Q: The target is a nuclear transport factor 2 family protein from a Chloroflexota bacterium.

Target sequence: MAPLEIDPPTAARAFADAYFNLLRRGADGSLVLSRDHWRLEEATRDTFRFSAREEDAPDLEVRLDDVERLVWDRLPRQQVRSQIRFVLVSGDLWTFSGAVDESALPDRAVAP

Starting minibinder: SKELTEELKRLVIDMKKYKGDEKYEDAFEIVLLENVSSFNEEQLDLVDELLDLSDKYDKERNQ

Predicted structure:
């Protein structure tokens, strides 16, 4: 299945009440895989706020003005390995990987 | 790509050799997250093998 561009309200529903790990790719090609996990705590018109599962990890905030687009992506054979990717206007990529609530996503694969 | 296929093959070898040590689990996770929608069929076979190995060693660690 090809990657699917989604809007912020759809992404917020897809994050559901689950914890996601985070891979950050900088525009300079740098990569940081975080050992911590984040859950979407609050989605407003302007921001997504994530709370960390781990006590010593900082909470995260993504301003939607900094986001060029949001993409849902998954392995074609496996639903459990799913991701929501923030493509930032800076050129950075933030990839949240976890148990996406696919019932929140539009059904675009097949139309009866 | 051919480079990605060789990287996946190396990860299979290393996952087995080091019995799913965290370093190699992290390396696999990076490759997985970076390439989710672009794997060809050969690469997906390797990813499936890596997922099975990861699950196997996770179960062994939790016994």
């Amino acid at each position: 299945m090809a990657p699917l561009e989604i809007d912020p309200p759809t992404a917020a529903r897809a994050f559901a009440d689950a914890y996601f790990n985070l891979l950050r790719r900088g525009a300079d090609g740098s990569l940081v895989l975080s050992r911590d996990h984040w859950r979407l705590e609050e989605a407003t018109r302007d921001t997504f706020r994530f709370s960390a599962r781990e006590e010593d990890a900082p909470d995260l905030e993504v301003r939607l003005d900094d986001v060029e687009r949001l993409v849902w992506d998954r392995l074609p054979r496996q639903q459990v390995r799913s991701q929501i990717r923030f493509v930032l206007v800076s050129g950075d990529l933030w990839t949240f990987s976890g148990a996406v609530d696919e019932s929140a996503l539009p059904d675009r694969a097949v139309a009866p | 790509s051919k480079e990605l296929t060789e990287e996946l093959k190396r990860l299979v070898i290393d996952m087995k050799k080091y019995k799913g040590d965290e370093k190699y689990e992290d390396a696999f996770e990076i490759v997985l997250l970076e390439n989710v929608s672009s794997f060809n069929e050969e690469q997906l076979d390797l990813v499936d093998e890596l997922l099975d190995l990861s699950d196997k060693y996770d179960k062994e660690r939790n016994q």

A: Every structure and effect on binding described here is computed rather than measured.

Q: What happens on mutating the binder's glutamate 29 to glutamine in helix 2 and aspartate 45 to glutamate in helix 3?

A: The starting design has no reliable placement on the target, so neither residue has known partners. The variant ranks about the same and is equally unsettled. The start remains the template, the design each step builds on.

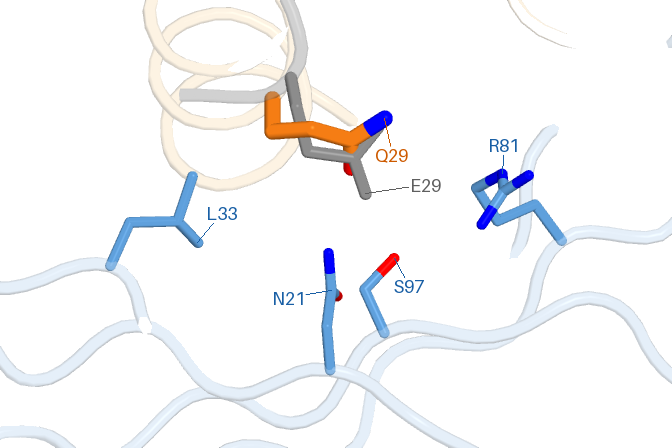
Glutamate 29 to glutamine, with the old side chain gray, the new one orange, and target Asn21, Leu33 and Arg81 blue. The close-ups each come from a single predicted structure, whose polar contacts are dashed; the description keeps to bonds found in a majority of the models.

Q: What about glutamate 34 to phenylalanine in helix 2 and valine 47 to tyrosine in helix 3?

A: This pair ranks worse and is dropped. There are no dependable contacts, before or after, to explain why.

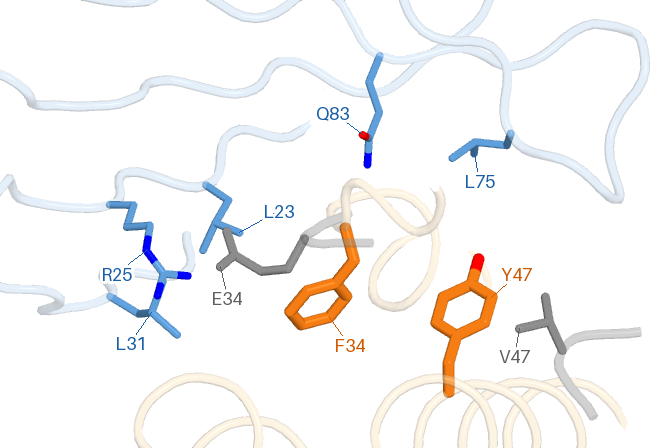
Glutamate 34 to phenylalanine and valine 47 to tyrosine, with target Leu23, Arg25 and Leu75.

Q: And aspartate 26 to methionine in helix 2, with leucine 51 to phenylalanine in helix 3?

A: The ranking hardly moves and the placement stays uncertain, so the template stands.

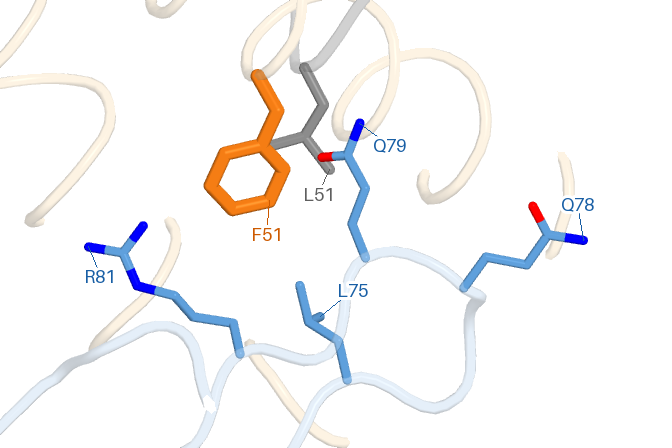
Leucine 51 to phenylalanine, with target Leu75, Gln78 and Arg81.

Q: How do aspartate 26 to asparagine and leucine 33 to methionine fare, both in helix 2?

A: The design ranks far better and becomes the template, now with a defined pose. Binder Asn26 rests against target Leu33 and hydrogen-bonds to Arg35. Binder Met33 nestles among the target's strand residues Asn21, Leu22, Leu23, Thr95 and Ser97, with backbone hydrogen bonds to Gln83 and Arg85. Flexible methionine may fit where branched leucine cannot, though neither mutation is tested alone.

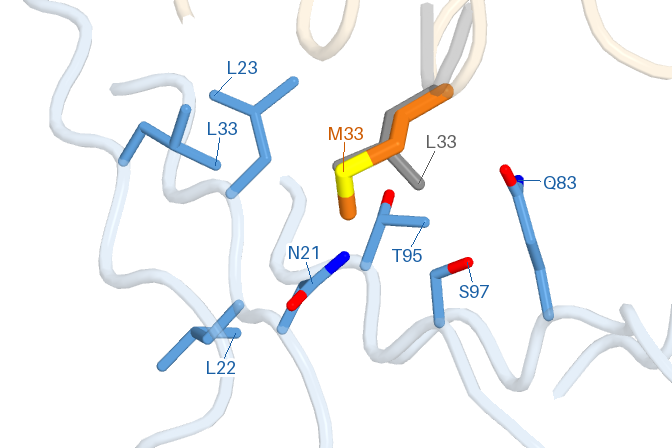
Leucine 33 to methionine, with target Asn21, Leu23, Thr95 and Ser97.

Q: What of glutamate 41 to methionine and leucine 44 to asparagine in helix 3?

A: Glu41 forms a salt bridge with target Arg77, and Leu44 lies against Pro76 and Arg77 in that target loop. The step is expected to reduce affinity sharply and is discarded. No reliable pose remains, plausibly because a charge pair and nonpolar packing disappear together.

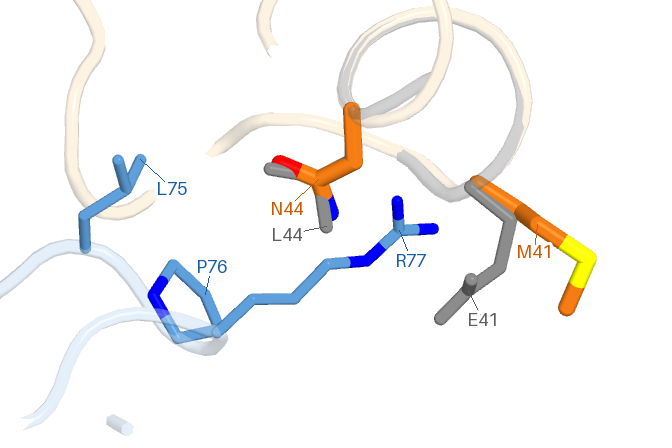
Glutamate 41 to methionine and leucine 44 to asparagine, overlaid on the earlier pose with target Pro76 and Arg77.

Q: Suppose the mutations are valine 36 to methionine, in a loop, and aspartate 58 to glutamate, in helix 3?

A: Val36 touches target Asp73, Arg74, Leu75 and Gln83; Asp58 has no consistent partner. The result ranks better, and both mutations are kept. Met36 additionally reaches target Arg81 and Ser82, although binder Ser37 loses its hydrogen bond to Asp73. Glu58 finds no partner here, so methionine's reach is the likelier, but unproven, explanation.

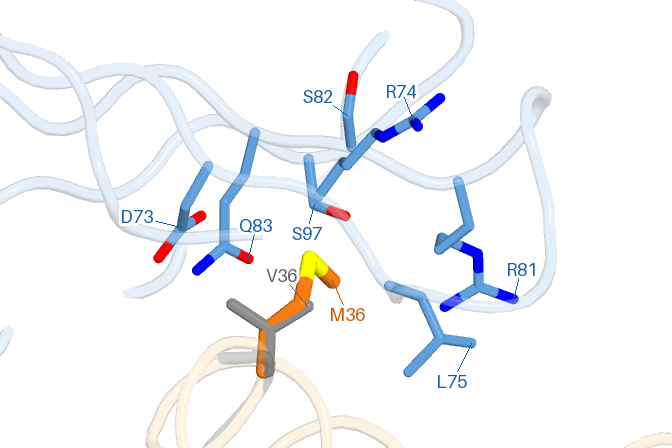
Valine 36 to methionine, with target Asp73, Leu75, Arg81 and Ser82.

Q: What follows from glutamate 29 to threonine, glutamate 34 to arginine and leucine 44 to glutamine?

A: Glu29 hydrogen-bonds to target Asn21, touches Leu33 and pairs with Arg81. Glu34 meets target Leu23 and pairs with Arg25, while Leu44 covers target Pro76 and Arg77. This variant ranks far worse and is rejected. Its placement becomes uncertain, perhaps through repulsion from Arg25, lost salt bridges or poorer loop packing.

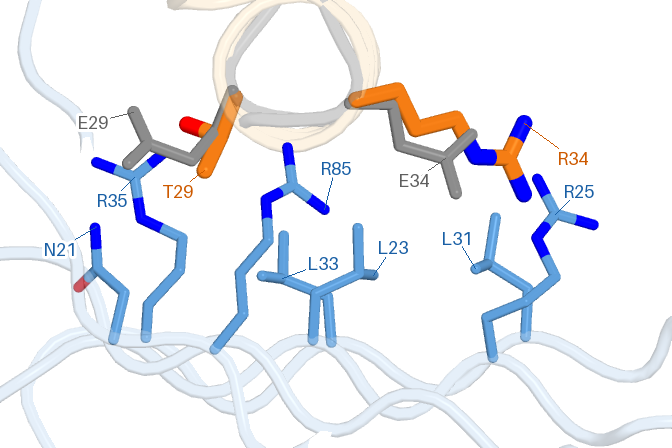
Glutamate 29 to threonine and glutamate 34 to arginine, overlaid on the earlier pose with target Asn21, Leu23 and Arg25.

Q: How about glutamate 29 to methionine with aspartate 48 to histidine?

A: Glu29 pairs with target Arg81, and Asp48, in helix 3, with target Arg77. A large reduction in affinity is expected, so the template holds. The binder no longer settles in place, possibly because both salt bridges go at once.

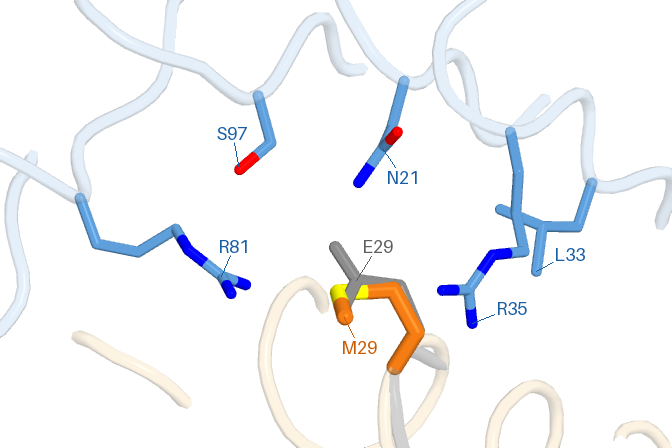
Glutamate 29 to methionine, overlaid on the earlier pose with target Asn21, Leu33 and Arg81.

Q: And methionine 33 to alanine, methionine 36 to histidine and phenylalanine 39 to glutamate?

A: Met33 sits on the target's strands, while loop residues Met36 and Phe39 both touch target Leu75. The trio ranks far worse and is set aside. It has no clear pose, probably because three hydrophobic side chains become small or polar.

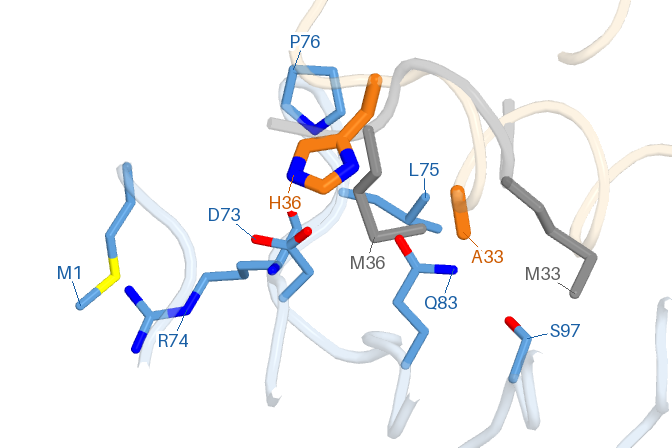
Methionine 33 to alanine and methionine 36 to histidine, with target Leu75, Gln83 and Ser97.

Q: What do glutamate 25 to asparagine, in helix 2, and leucine 51 to methionine do?

A: Glu25 only grazes target Arg35, and Leu51 brushes target Leu75, Gln78 and Arg81. Predicted affinity is essentially unchanged, and neither is kept. Asn25 has no lasting contact and Met51 skims target Leu75 and Gln79, suggesting that marginal contacts are merely traded.

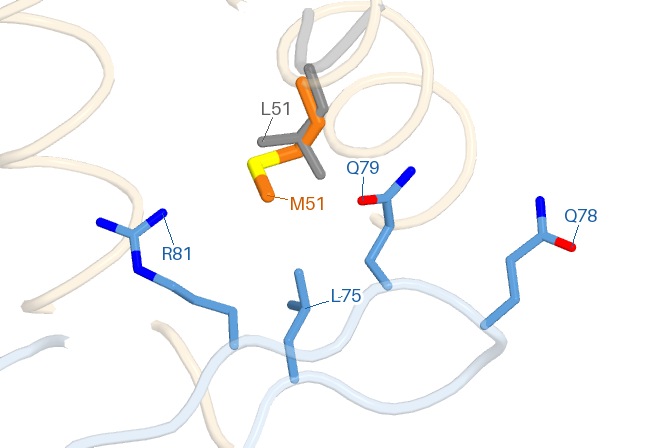
Leucine 51 to methionine, with target Leu75, Gln79 and Arg81.

Q: What about glutamate 41 to arginine with leucine 51 to valine?

A: Glu41 holds target Arg77 through a salt bridge and a backbone hydrogen bond; Leu51 makes only glancing contact. The step ranks far worse and is dropped. The pose becomes unreliable, and placing a positive charge beside Arg77 is the likely cause, though valine may also weaken the helix.

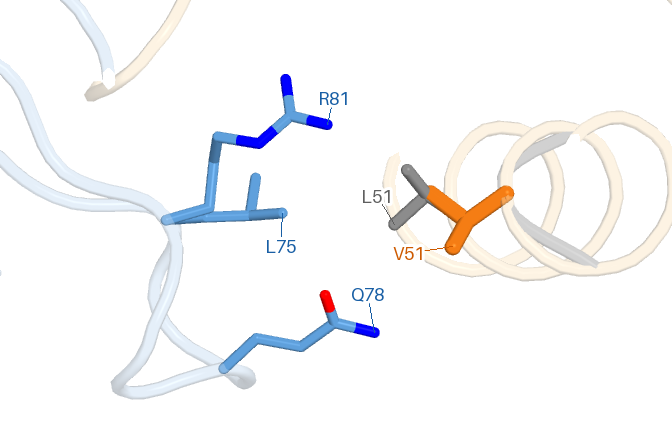
Leucine 51 to valine, overlaid on the earlier pose with target Leu75, Gln78 and Arg81.

Q: And glutamate 25 to glutamine with aspartate 48 to asparagine?

A: Glu25 brushes target Arg35, and Asp48 pairs with target Arg77. These mutations are expected to reduce affinity and are not adopted. Gln25 lacks a partner, and Asn48 makes only a hydrogen bond to Arg77. Binder Glu22 and Met33 gain contacts while Asn26 and Ile30 lose some, so the missing charge at 48 may be only part of the reason.

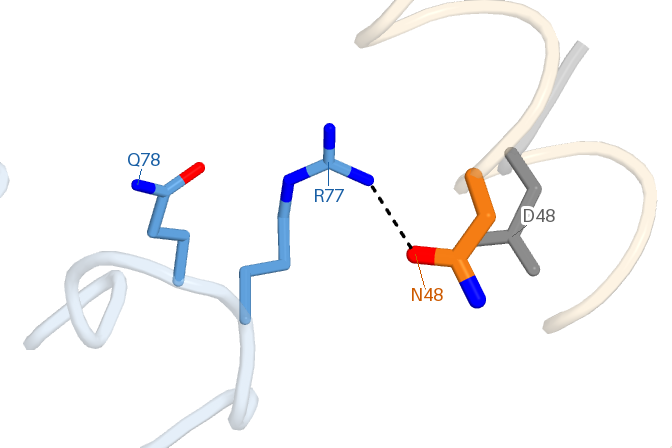
Aspartate 48 to asparagine, with target Arg77 and Gln78.

Q: What comes of glutamate 29 to methionine, leucine 32 to tyrosine and serine 54 to aspartate?

A: Glu29 contacts target Asn21, Leu33 and Arg81. Leu32, in helix 2, lies against target Leu75 and Arg81, and Ser54, in helix 3, has no regular partner. The combination ranks better and becomes the template. Met29 retains target Leu33, Tyr32 retains Leu75, and Asp54 forms a salt bridge with target Arg35, which loses its hydrogen bond to binder Asn26. Binder Leu51 and Asp55 now engage Arg81, perhaps compensating for Glu29. Met29 also appeared alongside His48, which suggests that the earlier loss involved the histidine.

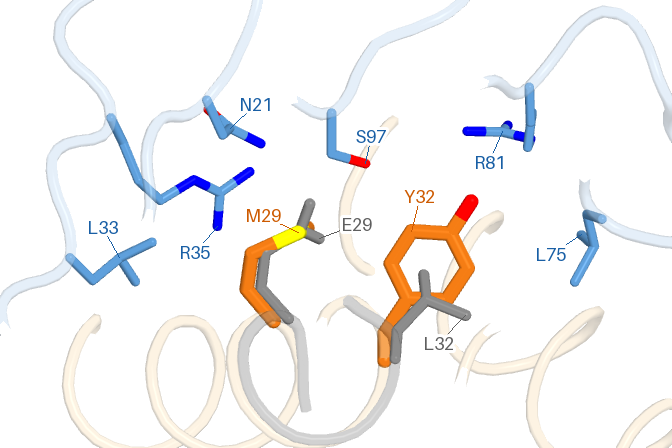
Glutamate 29 to methionine and leucine 32 to tyrosine, with target Leu33, Leu75 and Arg81.

Q: How do aspartate 14 to leucine, in helix 1, and methionine 36 to phenylalanine compare?

A: Asp14 makes no persistent contact, while Met36 touches target Asp73, Arg74, Leu75, Ser82 and Gln83. The variant ranks level with the template, which stays. Leu14 is also unengaged, and Phe36 keeps those partners and adds Arg81, so this site apparently accepts either large hydrophobic residue.

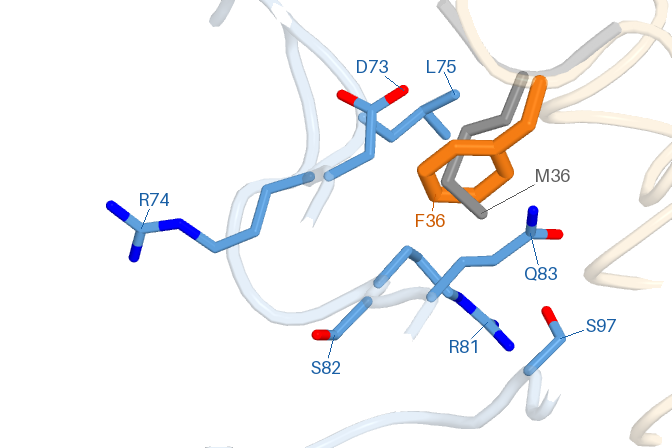
Methionine 36 to phenylalanine, with target Asp73, Leu75, Arg81 and Gln83.

Q: What happens with valine 47 to proline and glutamate 58 to leucine?

A: Val47 grazes target Leu75. In this template, Glu58 pairs with target Arg35 and hydrogen-bonds to His37. Expected affinity falls steeply, and both are discarded. Neither new residue holds a contact, the binder shifts, and its Asp54 and Asp55 lose their salt bridges, although its Glu25 gains one. Proline may distort helix 3, compounding the lost charge.

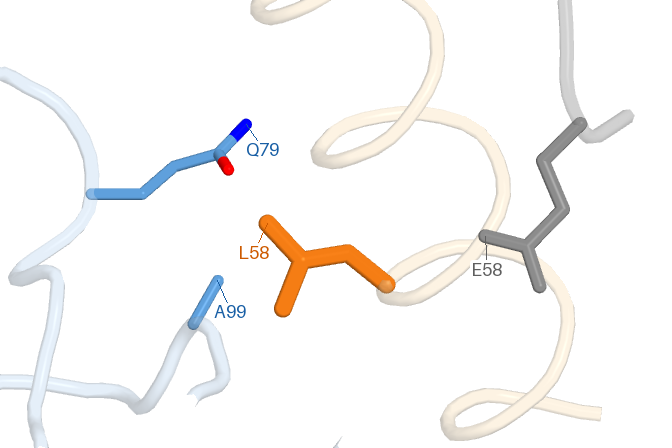
Glutamate 58 to leucine, with the old binder overlaid on the new pose and target Gln79 and Ala99 drawn.

Q: And aspartate 52 to alanine with aspartate 54 to glutamate, both in helix 3?

A: Asp52 has no stable partner, and Asp54 pairs with target Arg35. The design ranks far worse and is not kept. Ala52 stays unengaged and Glu54 still pairs with Arg35, but binder Asp55 loses target Arg81, and binder Glu58 loses Arg35 and His37. The longer glutamate may disturb this network, though an indirect effect of alanine is possible.

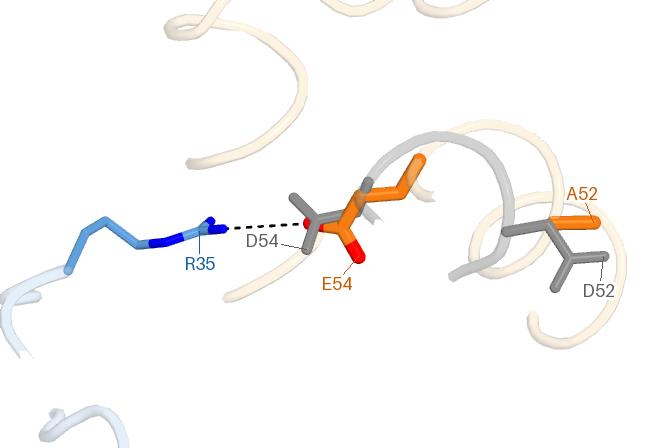
Aspartate 52 to alanine and aspartate 54 to glutamate, with target Arg35.

Q: Which design is best overall?

A: The template carrying Asn26, Met29, Tyr32, Met33, Met36, Asp54 and Glu58, which ranks far better than the start and has a confidently predicted interface.

Final sequence: SKELTEELKRLVIDMKKYKGDEKYENAFMIVYMENMSSFNEEQLDLVDELLDLDDKYEKERNQ

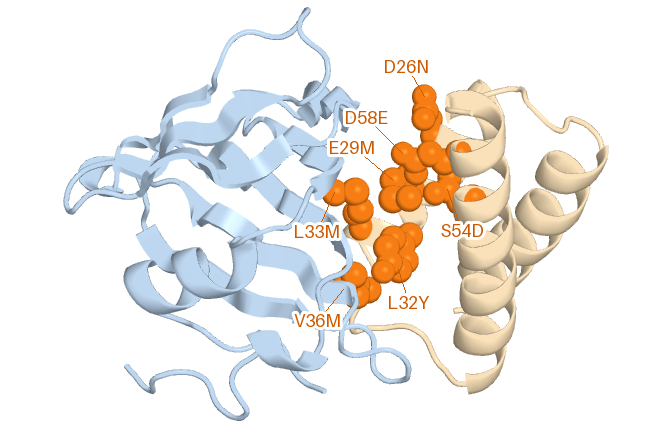
The final complex, with the target pale blue, the binder pale orange, and side chains that differ from the start as orange spheres.

Q: What does this target want from a binder?

A: The predictions favor a hydrophobic center: methionine at binder position 33 against the target's strands, methionine or phenylalanine at 36, Met29 and Ile30 on target Leu33, and Tyr32 and Leu44 on target Leu75.

Around it, they favor acidic binder residues facing the target's arginines: Glu34 for Arg25; Glu41, Asp45 and Asp48 for Arg77; Asp55 for Arg81; and Asp54 and Glu58 for Arg35.

They disfavor neutralizing or reversing the charges at 34, 41, 48 and 58, making the center small or polar, putting proline in helix 3, and possibly lengthening Asp54. Because every step combines mutations, each single-position preference is an inference.